# Editing a minibinder against a Bacillaceae glyoxalase

The target is a glyoxalase from Bacillaceae.

Target sequence: MDWQRKISHLMGQPIGVSFTNGQGASGILCDANGGQLYLMEYMYHSQFALKHYDYQMIQDINGFPPCHQNHHNHHHQQPLY

Starting binder sequence: SEEEIKLVARIVKRLAKRFGPRKARKVQRYARKIGRSKTAEERRKYIRKARKVLRKVKRDKPEEALYVDALISALEQIKDQ

Predicted complex (target, then binder):
């Protein structure tokens, strides 16, 4: 559960989320409470969807050290600019 | 749902802080009114006002485009609920 310690300094920032089933998502970390992580998840073009994920589904969350690099899983692979 | 509307209002208030004190205050005022709205008509009115301010933020501060687009998407998600 070390990833939960990252919530406070990643709040409001673009993040990548890896899930325990090996998939992932990316978006803006909007809120985290009640065992739920709320993500404005990137969809396509300038569109977002507000989604929530149980903490139990989450393996890790990370910010993006390089502003132009993309290192997401295959289902959500897309560069961040 | 009433719960989703209040969640979106909270997210808008939190993320608007990055737009500077004058714009943040305007967006936050409309977000509060959205969260307290009693009808869909009232909610749509304040969503329109919030989007107007958000578009001005995007025009004046293009570097905030990611956050503006995210907030507009969130507001659209609750517009017809």
């Amino acid at each position: 559960m070390d990833w939960q310690r990252k919530i406070s300094h990643l709040m409001g920032q673009p993040i990548g989320v890896s899930f325990t089933n090996g998939q992932g998502a990316s978006g803006i970390l909007c809120d985290a409470n009640g065992g739920q992580l709320y993500l404005m998840e990137y969809m396509y073009h300038s569109q977002f969807a507000l989604k929530h994920y149980d903490y139990q589904m989450i393996q890790d969350i990370n910010g993006f050290p390089p502003c132009h690099q993309n290192h997401h899983n295959h289902h959500h692979q897309q560069p961040l600019y | 749902s009433e719960e989703e509307i209040k969640l979106v209002a909270r997210i808008v208030k939190r993320l608007a802080k990055r737009f500077g004190p004058r714009k943040a205050r305007k967006v936050q005022r409309y977000a509060r009114k959205i969260g307290r709205s009693k009808t869909a008509e009232e909610r749509r009115k304040y969503i329109r006002k919030a989007r107007k301010v958000l578009r001005k933020v995007k025009r004046d501060k293009p570097e905030e485009a990611l956050y503006v687009d995210a907030l507009i998407s969130a507001l659209e998600q609750i517009k017809d609920q």

All structures and binding outcomes here are computed predictions, with no experiment behind them.

## Ala70→Phe + Gln77→Arg

The first candidate tests Ala70→Phe + Gln77→Arg, which greatly hurts predicted binding. In helix 4 of the starting binder, Ala70 rests against the target's Met40 and Phe48, while Gln77 hydrogen-bonds to the backbone of target Leu50. The edited binder cannot be placed reliably. A phenyl ring may not fit where a methyl group did, though the paired edits leave that unproven. The starting design remains the current lead.

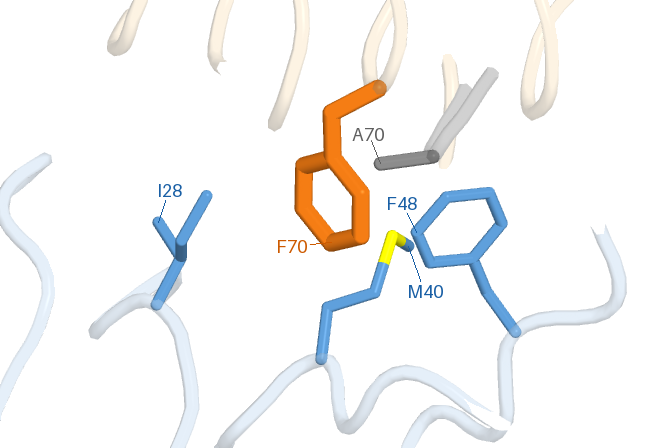
Ala70→Phe near target Ile28, Met40 and Phe48, with the old side chain gray, the new one orange and target residues blue. Dashes in these pictures mark polar contacts in a single prediction; the description keeps to bonds found in a majority of the models.

## Val8→Arg + Tyr67→Leu + Ala70→Glu

The predicted effect of Val8→Arg + Tyr67→Leu + Ala70→Glu, judged against the current lead, is a large reduction in binding. Binder Val8, in helix 1, only grazes target Leu50, but Tyr67, in helix 4, contacts target Ile28 and hydrogen-bonds to the Gly12 backbone. No dependable complex emerges. Leucine lacks tyrosine's hydroxyl, and Glu70 would bring charge to a greasy surface; either could be costly.

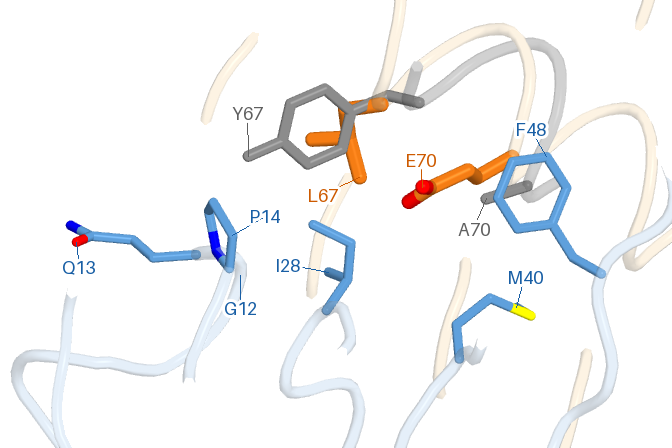
Ala70→Glu and Tyr67→Leu with target Gly12, Gln13, Pro14, Ile28, Met40 and Phe48.

## Ile11→Arg + Arg18→His

This candidate carries Ile11→Arg + Arg18→His and is predicted to bind far less well than the current lead. Both positions lie in binder helix 1, where Ile11 nestles against target Cys30 and Leu50 and Arg18 merely brushes Gly12. The variant's position on the target is unresolved. Replacing a hydrophobic contact with a long, charged side chain is the likelier cause.

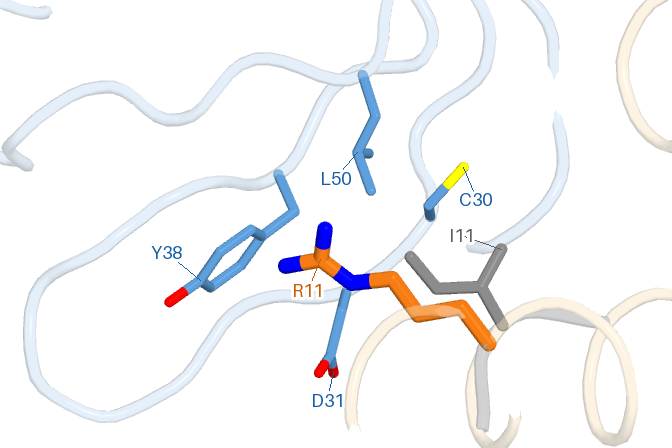
Ile11→Arg, overlaid on the earlier design's pose, with target Cys30, Asp31, Tyr38 and Leu50.

## Glu64→Gln + Ala74→Leu

Making Glu64→Gln + Ala74→Leu raises predicted affinity. Binder position 64, in a loop, has no lasting target contact in either form. In helix 4, Ala74 touches target Met40, and the longer leucine also reaches Leu50, plausibly filling spare hydrophobic space. Elsewhere, binder Leu66 picks up target Tyr81, while binder Gln77 loses its backbone hydrogen bond. Both edits carry forward into the new lead.

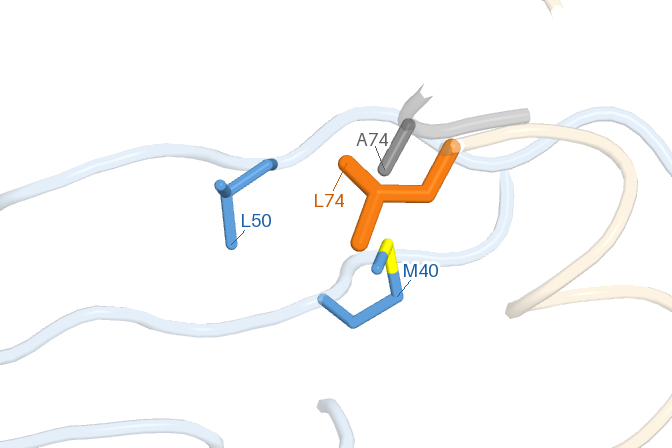
Ala74→Leu beside target Met40 and Leu50.

## Leu7→Gln + Arg18→Gln + Gln77→Arg

With Leu7→Gln + Arg18→Gln + Gln77→Arg, the binder underperforms the current lead in predicted binding. Its Leu7, in helix 1, touches target Asp31, Tyr38 and Leu50; glutamine retains only Tyr38. Binder Gln18 stays peripheral, and Arg77 restores the hydrogen bond to the target's Leu50 backbone. Among other shifts, binder Ser73 loses its hydrogen bond to the target's Phe48 backbone. The losses may outweigh the gains, but no single edit can be blamed.

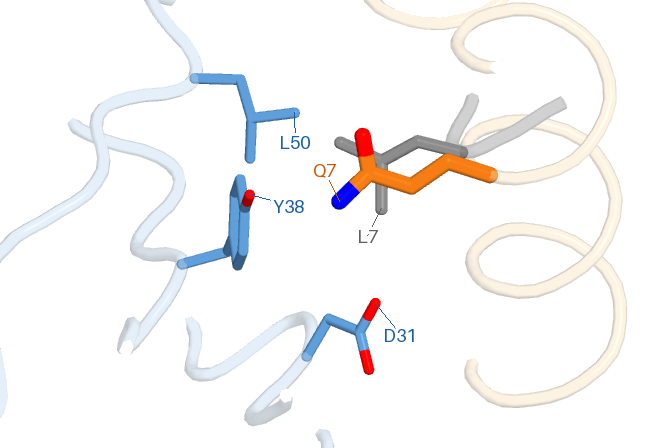
Leu7→Gln with target Asp31, Tyr38 and Leu50.

## Arg18→Gln + Ile72→Phe + Gln77→Arg

Next comes Arg18→Gln + Ile72→Phe + Gln77→Arg, which helps predicted binding. Binder Gln77 only skims target Leu50, whereas arginine lies against it, perhaps using its long aliphatic stem. Binder Asp69 gains target Phe48, and Leu66 releases Tyr81. Binder position 18 still just brushes Gly12, and position 72, in helix 4, makes no sustained target contact before or after.

All three edits enter the current lead. Two also appear in the previous candidate, so they do not guarantee a gain, and contacts cannot explain any contribution from Phe72.

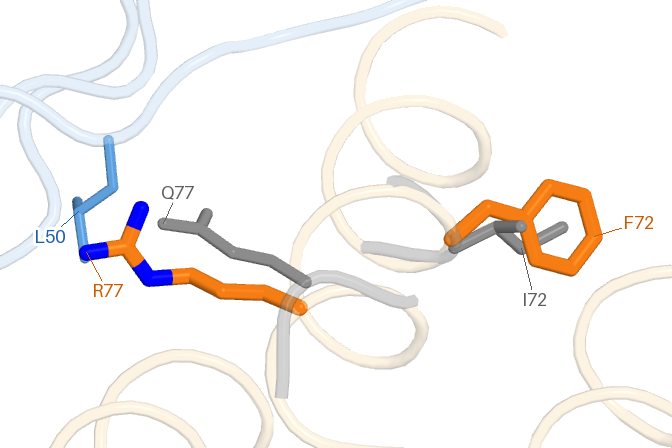
Gln77→Arg and Ile72→Phe, shown with target Leu50.

## Leu7→Gln + Arg55→Glu

The computed effect of Leu7→Gln + Arg55→Glu on binding is roughly neutral. Binder Gln7 keeps leucine's contact with target Tyr38 and replaces a packing contact with Asp31 by a hydrogen bond, apparently an even trade. Position 55, in binder helix 3, does not engage the target with either charge. Position 7 can therefore be polar in this setting, but neither edit is kept.

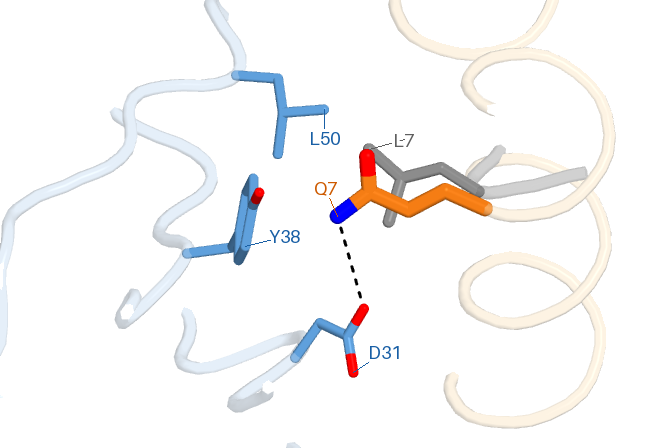
Leu7→Gln among target Asp31, Tyr38 and Leu50.

## Arg10→Tyr + Arg14→Ile + Ala70→Met

A binder carrying Arg10→Tyr + Arg14→Ile + Ala70→Met falls far short of the current lead in predicted binding. Both arginines project from binder helix 1 to form salt bridges with target Asp31. Arg14 also touches target Met11 and hydrogen-bonds to the Cys30 backbone. No convincing bound arrangement remains. The replacements cannot pair with the aspartate's charge, and Met70 may also crowd target Phe48.

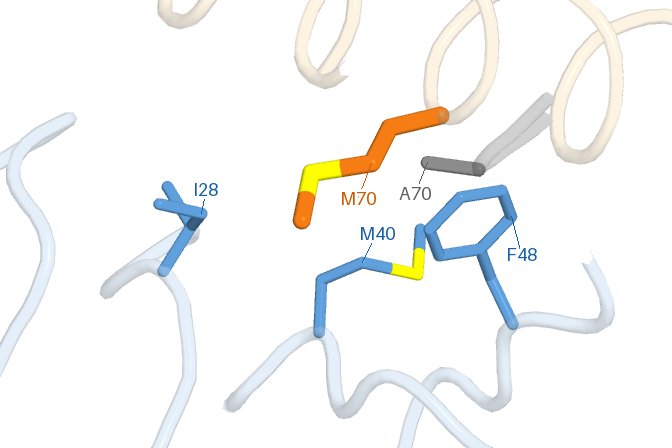
Ala70→Met near target Ile28, Met40 and Phe48.

## Leu15→Ile + Arg77→Glu

Introducing Leu15→Ile + Arg77→Glu sharply lowers predicted affinity. Leu15, in binder helix 1, sits against target Gly12 and Ile28, but isoleucine only grazes these and Cys30. Binder Glu77 likewise loosens the contact with target Leu50, and Asp69 loses Phe48. Isoleucine branches closer to the backbone than leucine, and glutamate is a poor partner for a nonpolar side chain, so both sites may fit less closely.

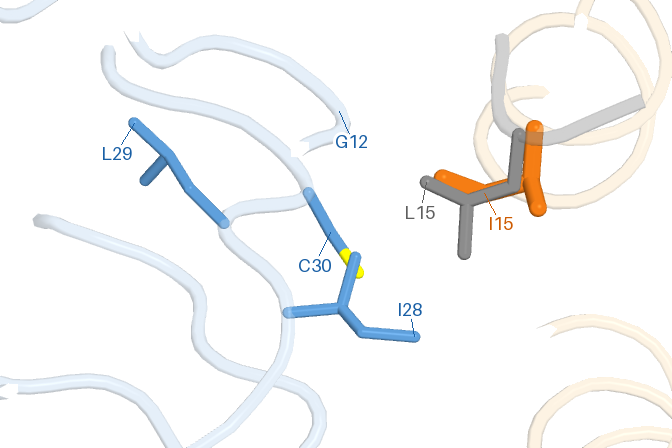
Leu15→Ile with target Gly12, Ile28, Leu29 and Cys30.

## Ala70→Glu + Leu74→Arg

With Ala70→Glu + Leu74→Arg, predicted binding is far below that of the current lead. Binder Ala70 meets target Phe48, and Leu74, a helical turn away, covers Met40 and Leu50. The variant yields no trustworthy placement. Burying charged groups on this hydrophobic patch would strip them of water, probably with little compensation.

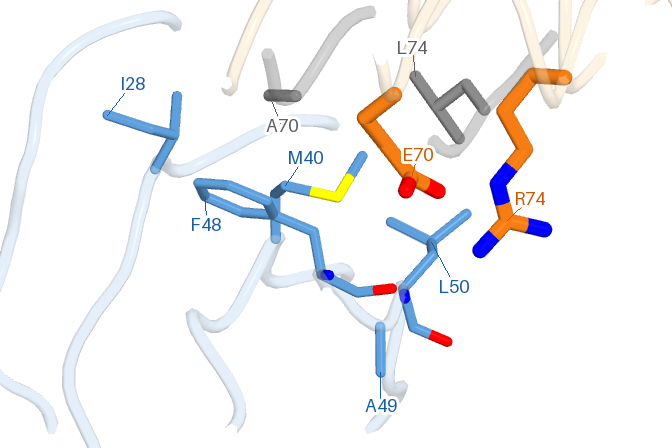
Ala70→Glu and Leu74→Arg with target Ile28, Met40, Phe48, Ala49 and Leu50.

## Leu66→Trp + Arg77→Ile

The candidate with Leu66→Trp + Arg77→Ile improves predicted binding. Leu66, in binder helix 4, contacts target Ile28 and Phe48. Tryptophan gives up Phe48 but keeps Ile28 and extends to Pro14 and the loop residues Gln78 and Pro79. Binder Ile77 maintains the contact with target Leu50, showing that it needs no positive charge. The broad indole ring is an appealing explanation, although the isoleucine may contribute too. Both edits join the current lead.

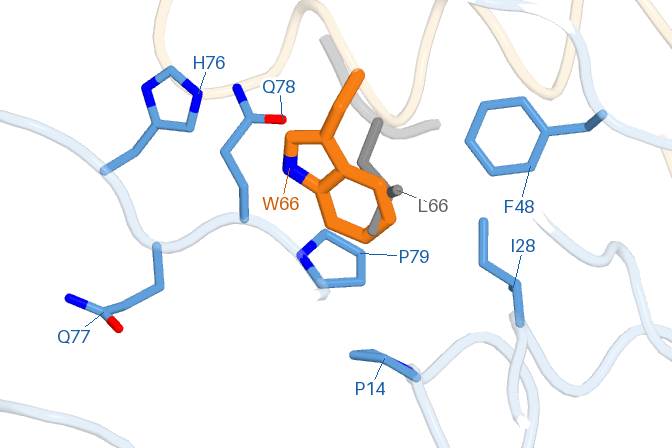
Leu66→Trp, with the old binder overlaid on the new pose, near target Pro14, Ile28, Phe48 and His76 through Pro79.

## Arg10→His + Asp69→Leu

The modelled effect of Arg10→His + Asp69→Leu is a steep drop in binding. Binder His10 offers target Asp31 a hydrogen bond in place of arginine's salt bridge. In binder helix 4, Asp69 rests on target Ser46, whereas leucine only skims Phe48. Binder Ile77 also loses target Leu50. Histidine is shorter and usually uncharged, so it may be a weak substitute, but the slippage along helix 4 could matter as well.

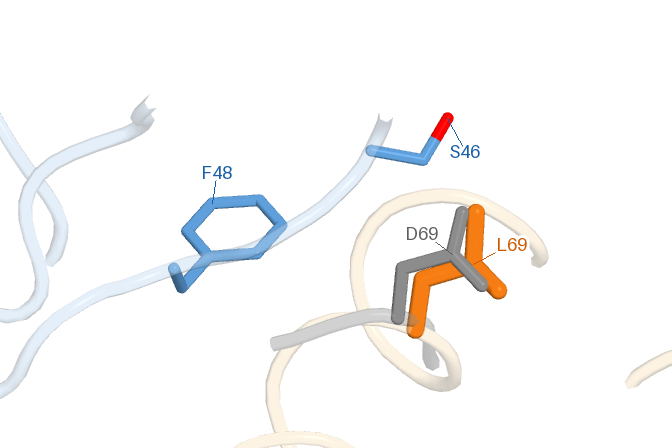
Asp69→Leu beside target Ser46 and Phe48.

## Arg10→Met + Leu74→Phe + Ile77→Ala

This candidate carries Arg10→Met + Leu74→Phe + Ile77→Ala and trails the current lead badly in predicted binding. Its bound position is too uncertain to read contacts from. Methionine cannot form the salt bridge to target Asp31, a rigid ring may fit Met40 less well than leucine does, and alanine may be too short to reach Leu50. These possible costs cannot be separated.

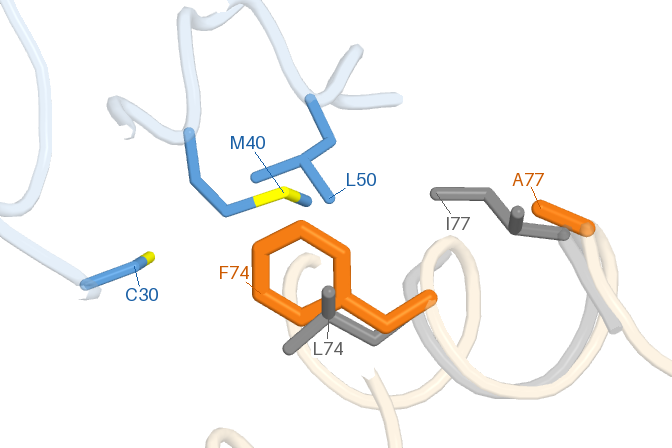
Leu74→Phe and Ile77→Ala, overlaid on the earlier design's pose, with target Cys30, Met40 and Leu50.

## Arg10→Phe + Ser73→Leu

Making Arg10→Phe + Ser73→Leu greatly lowers predicted affinity. Ser73, in binder helix 4, lies against target Phe48 and hydrogen-bonds to its backbone. No credible complex is obtained after the edits. Leucine has no hydroxyl and needs more room, while Phe10 cannot supply the charge that pairs with target Asp31, so each contacting helix probably loses a polar anchor.

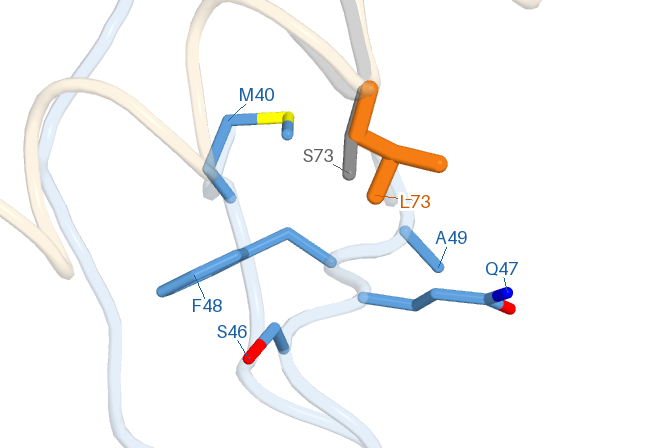
Ser73→Leu, overlaid on the earlier design's pose, with target Met40 and Ser46 through Ala49.

## Gln64→Phe + Trp66→Phe

With Gln64→Phe + Trp66→Phe, the binder is expected to bind much less well than the current lead. Its loop position 64 still makes no persistent target contact. Binder Phe66 retains target Pro14 and Ile28 but exchanges Gln78 and Pro79 for Phe48, Leu80 and Tyr81, while binder Ile11 loses Asp31. The smaller ring remains well surrounded, so contacts alone do not explain so large a fall.

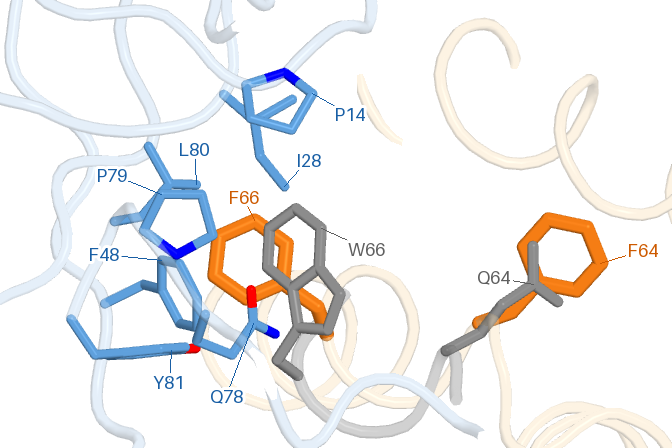
Trp66→Phe and Gln64→Phe with target Pro14, Ile28, Phe48 and Gln78 through Tyr81.

## Arg10→Ile + Asp69→Ala

Next is Arg10→Ile + Asp69→Ala, which severely hurts predicted binding. Binder Ile10 no longer engages the target, so its salt bridge to Asp31 is gone. Binder Ala69 keeps target Ser46 and adds Phe48, but Ile77 loses Leu50. Because position 69 stays in contact, the missing arginine is the stronger suspect, although aspartate's charge could also matter.

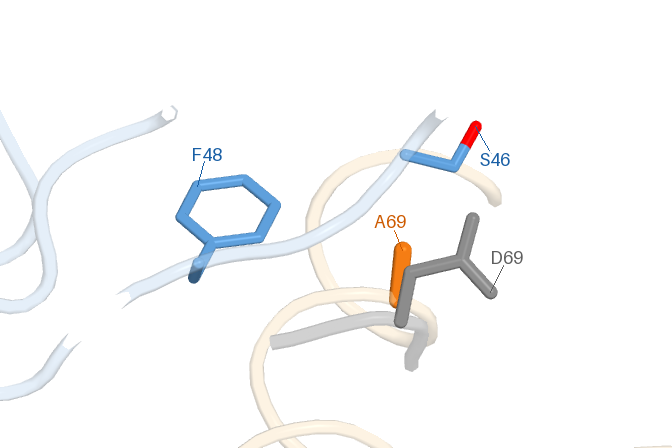
Asp69→Ala next to target Ser46 and Phe48.

## Leu15→Val + Tyr67→Ile + Leu74→Tyr

The predicted effect of Leu15→Val + Tyr67→Ile + Leu74→Tyr is a large loss of binding. In the current lead, Leu15 meets target Ile28 and Cys30, Tyr67 contacts Ile28 and hydrogen-bonds to the Gly12 backbone, and Leu74 rests on Met40. The variant has no well-defined position on the target. Valine shortens one contact, isoleucine lacks the hydroxyl, and tyrosine may crowd Met40; any of these could contribute.

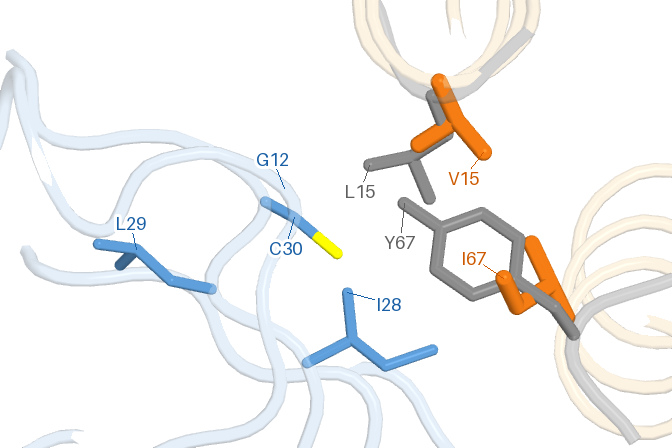
Leu15→Val and Tyr67→Ile, overlaid on the earlier design's pose, with target Gly12, Ile28, Leu29 and Cys30.

## The final design

The best design overall is the candidate that introduces Leu66→Trp + Arg77→Ile. Relative to the start, it carries Arg18→Gln + Glu64→Gln + Leu66→Trp + Ile72→Phe + Ala74→Leu + Gln77→Ile. It is predicted to bind far better than the starting binder, with a confidently modelled interface.

Final sequence: SEEEIKLVARIVKRLAKQFGPRKARKVQRYARKIGRSKTAEERRKYIRKARKVLRKVKRDKPEQAWYVDALFSLLEIIKDQ

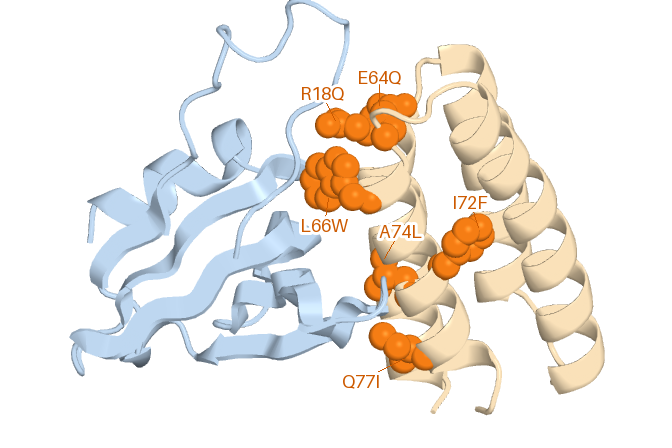
The final complex, with the target pale blue, the binder pale orange and side chains that differ from the start as orange spheres.

## What this target wants from a binder

The predictions favor two helices laid across the target's largely hydrophobic strands and secured by polar anchors. Every candidate combines edits, so preferences at individual positions are inferences.

On binder helix 1, they favor Arg10 and Arg14 pairing with target Asp31, with Arg14 also bonding to the Cys30 backbone. Every candidate that replaces Arg10 fares far worse. Ile11 and Leu15 supply aliphatic contacts around target Ile28, Cys30 and Leu50, while position 7, beside Tyr38, can accept glutamine.

On binder helix 4, they favor tryptophan at 66 to span target Pro14, Ile28, Gln78 and Pro79, a small alanine at 70 against Phe48, leucine at 74 against Met40, and isoleucine or arginine at 77 against Leu50. Tyr67 and Ser73 are worth keeping for their hydrogen bonds to the target backbone at Gly12 and Phe48, as is Asp69 beside Ser46.

The predictions argue against charge at binder positions 11, 70 and 74, extra bulk at 70 and 73, aromatic rings at 74, valine or isoleucine at 15, and glutamate or alanine at 77. They favor added hydrophobic surface where there appears to be room for it, provided the polar anchors stay intact.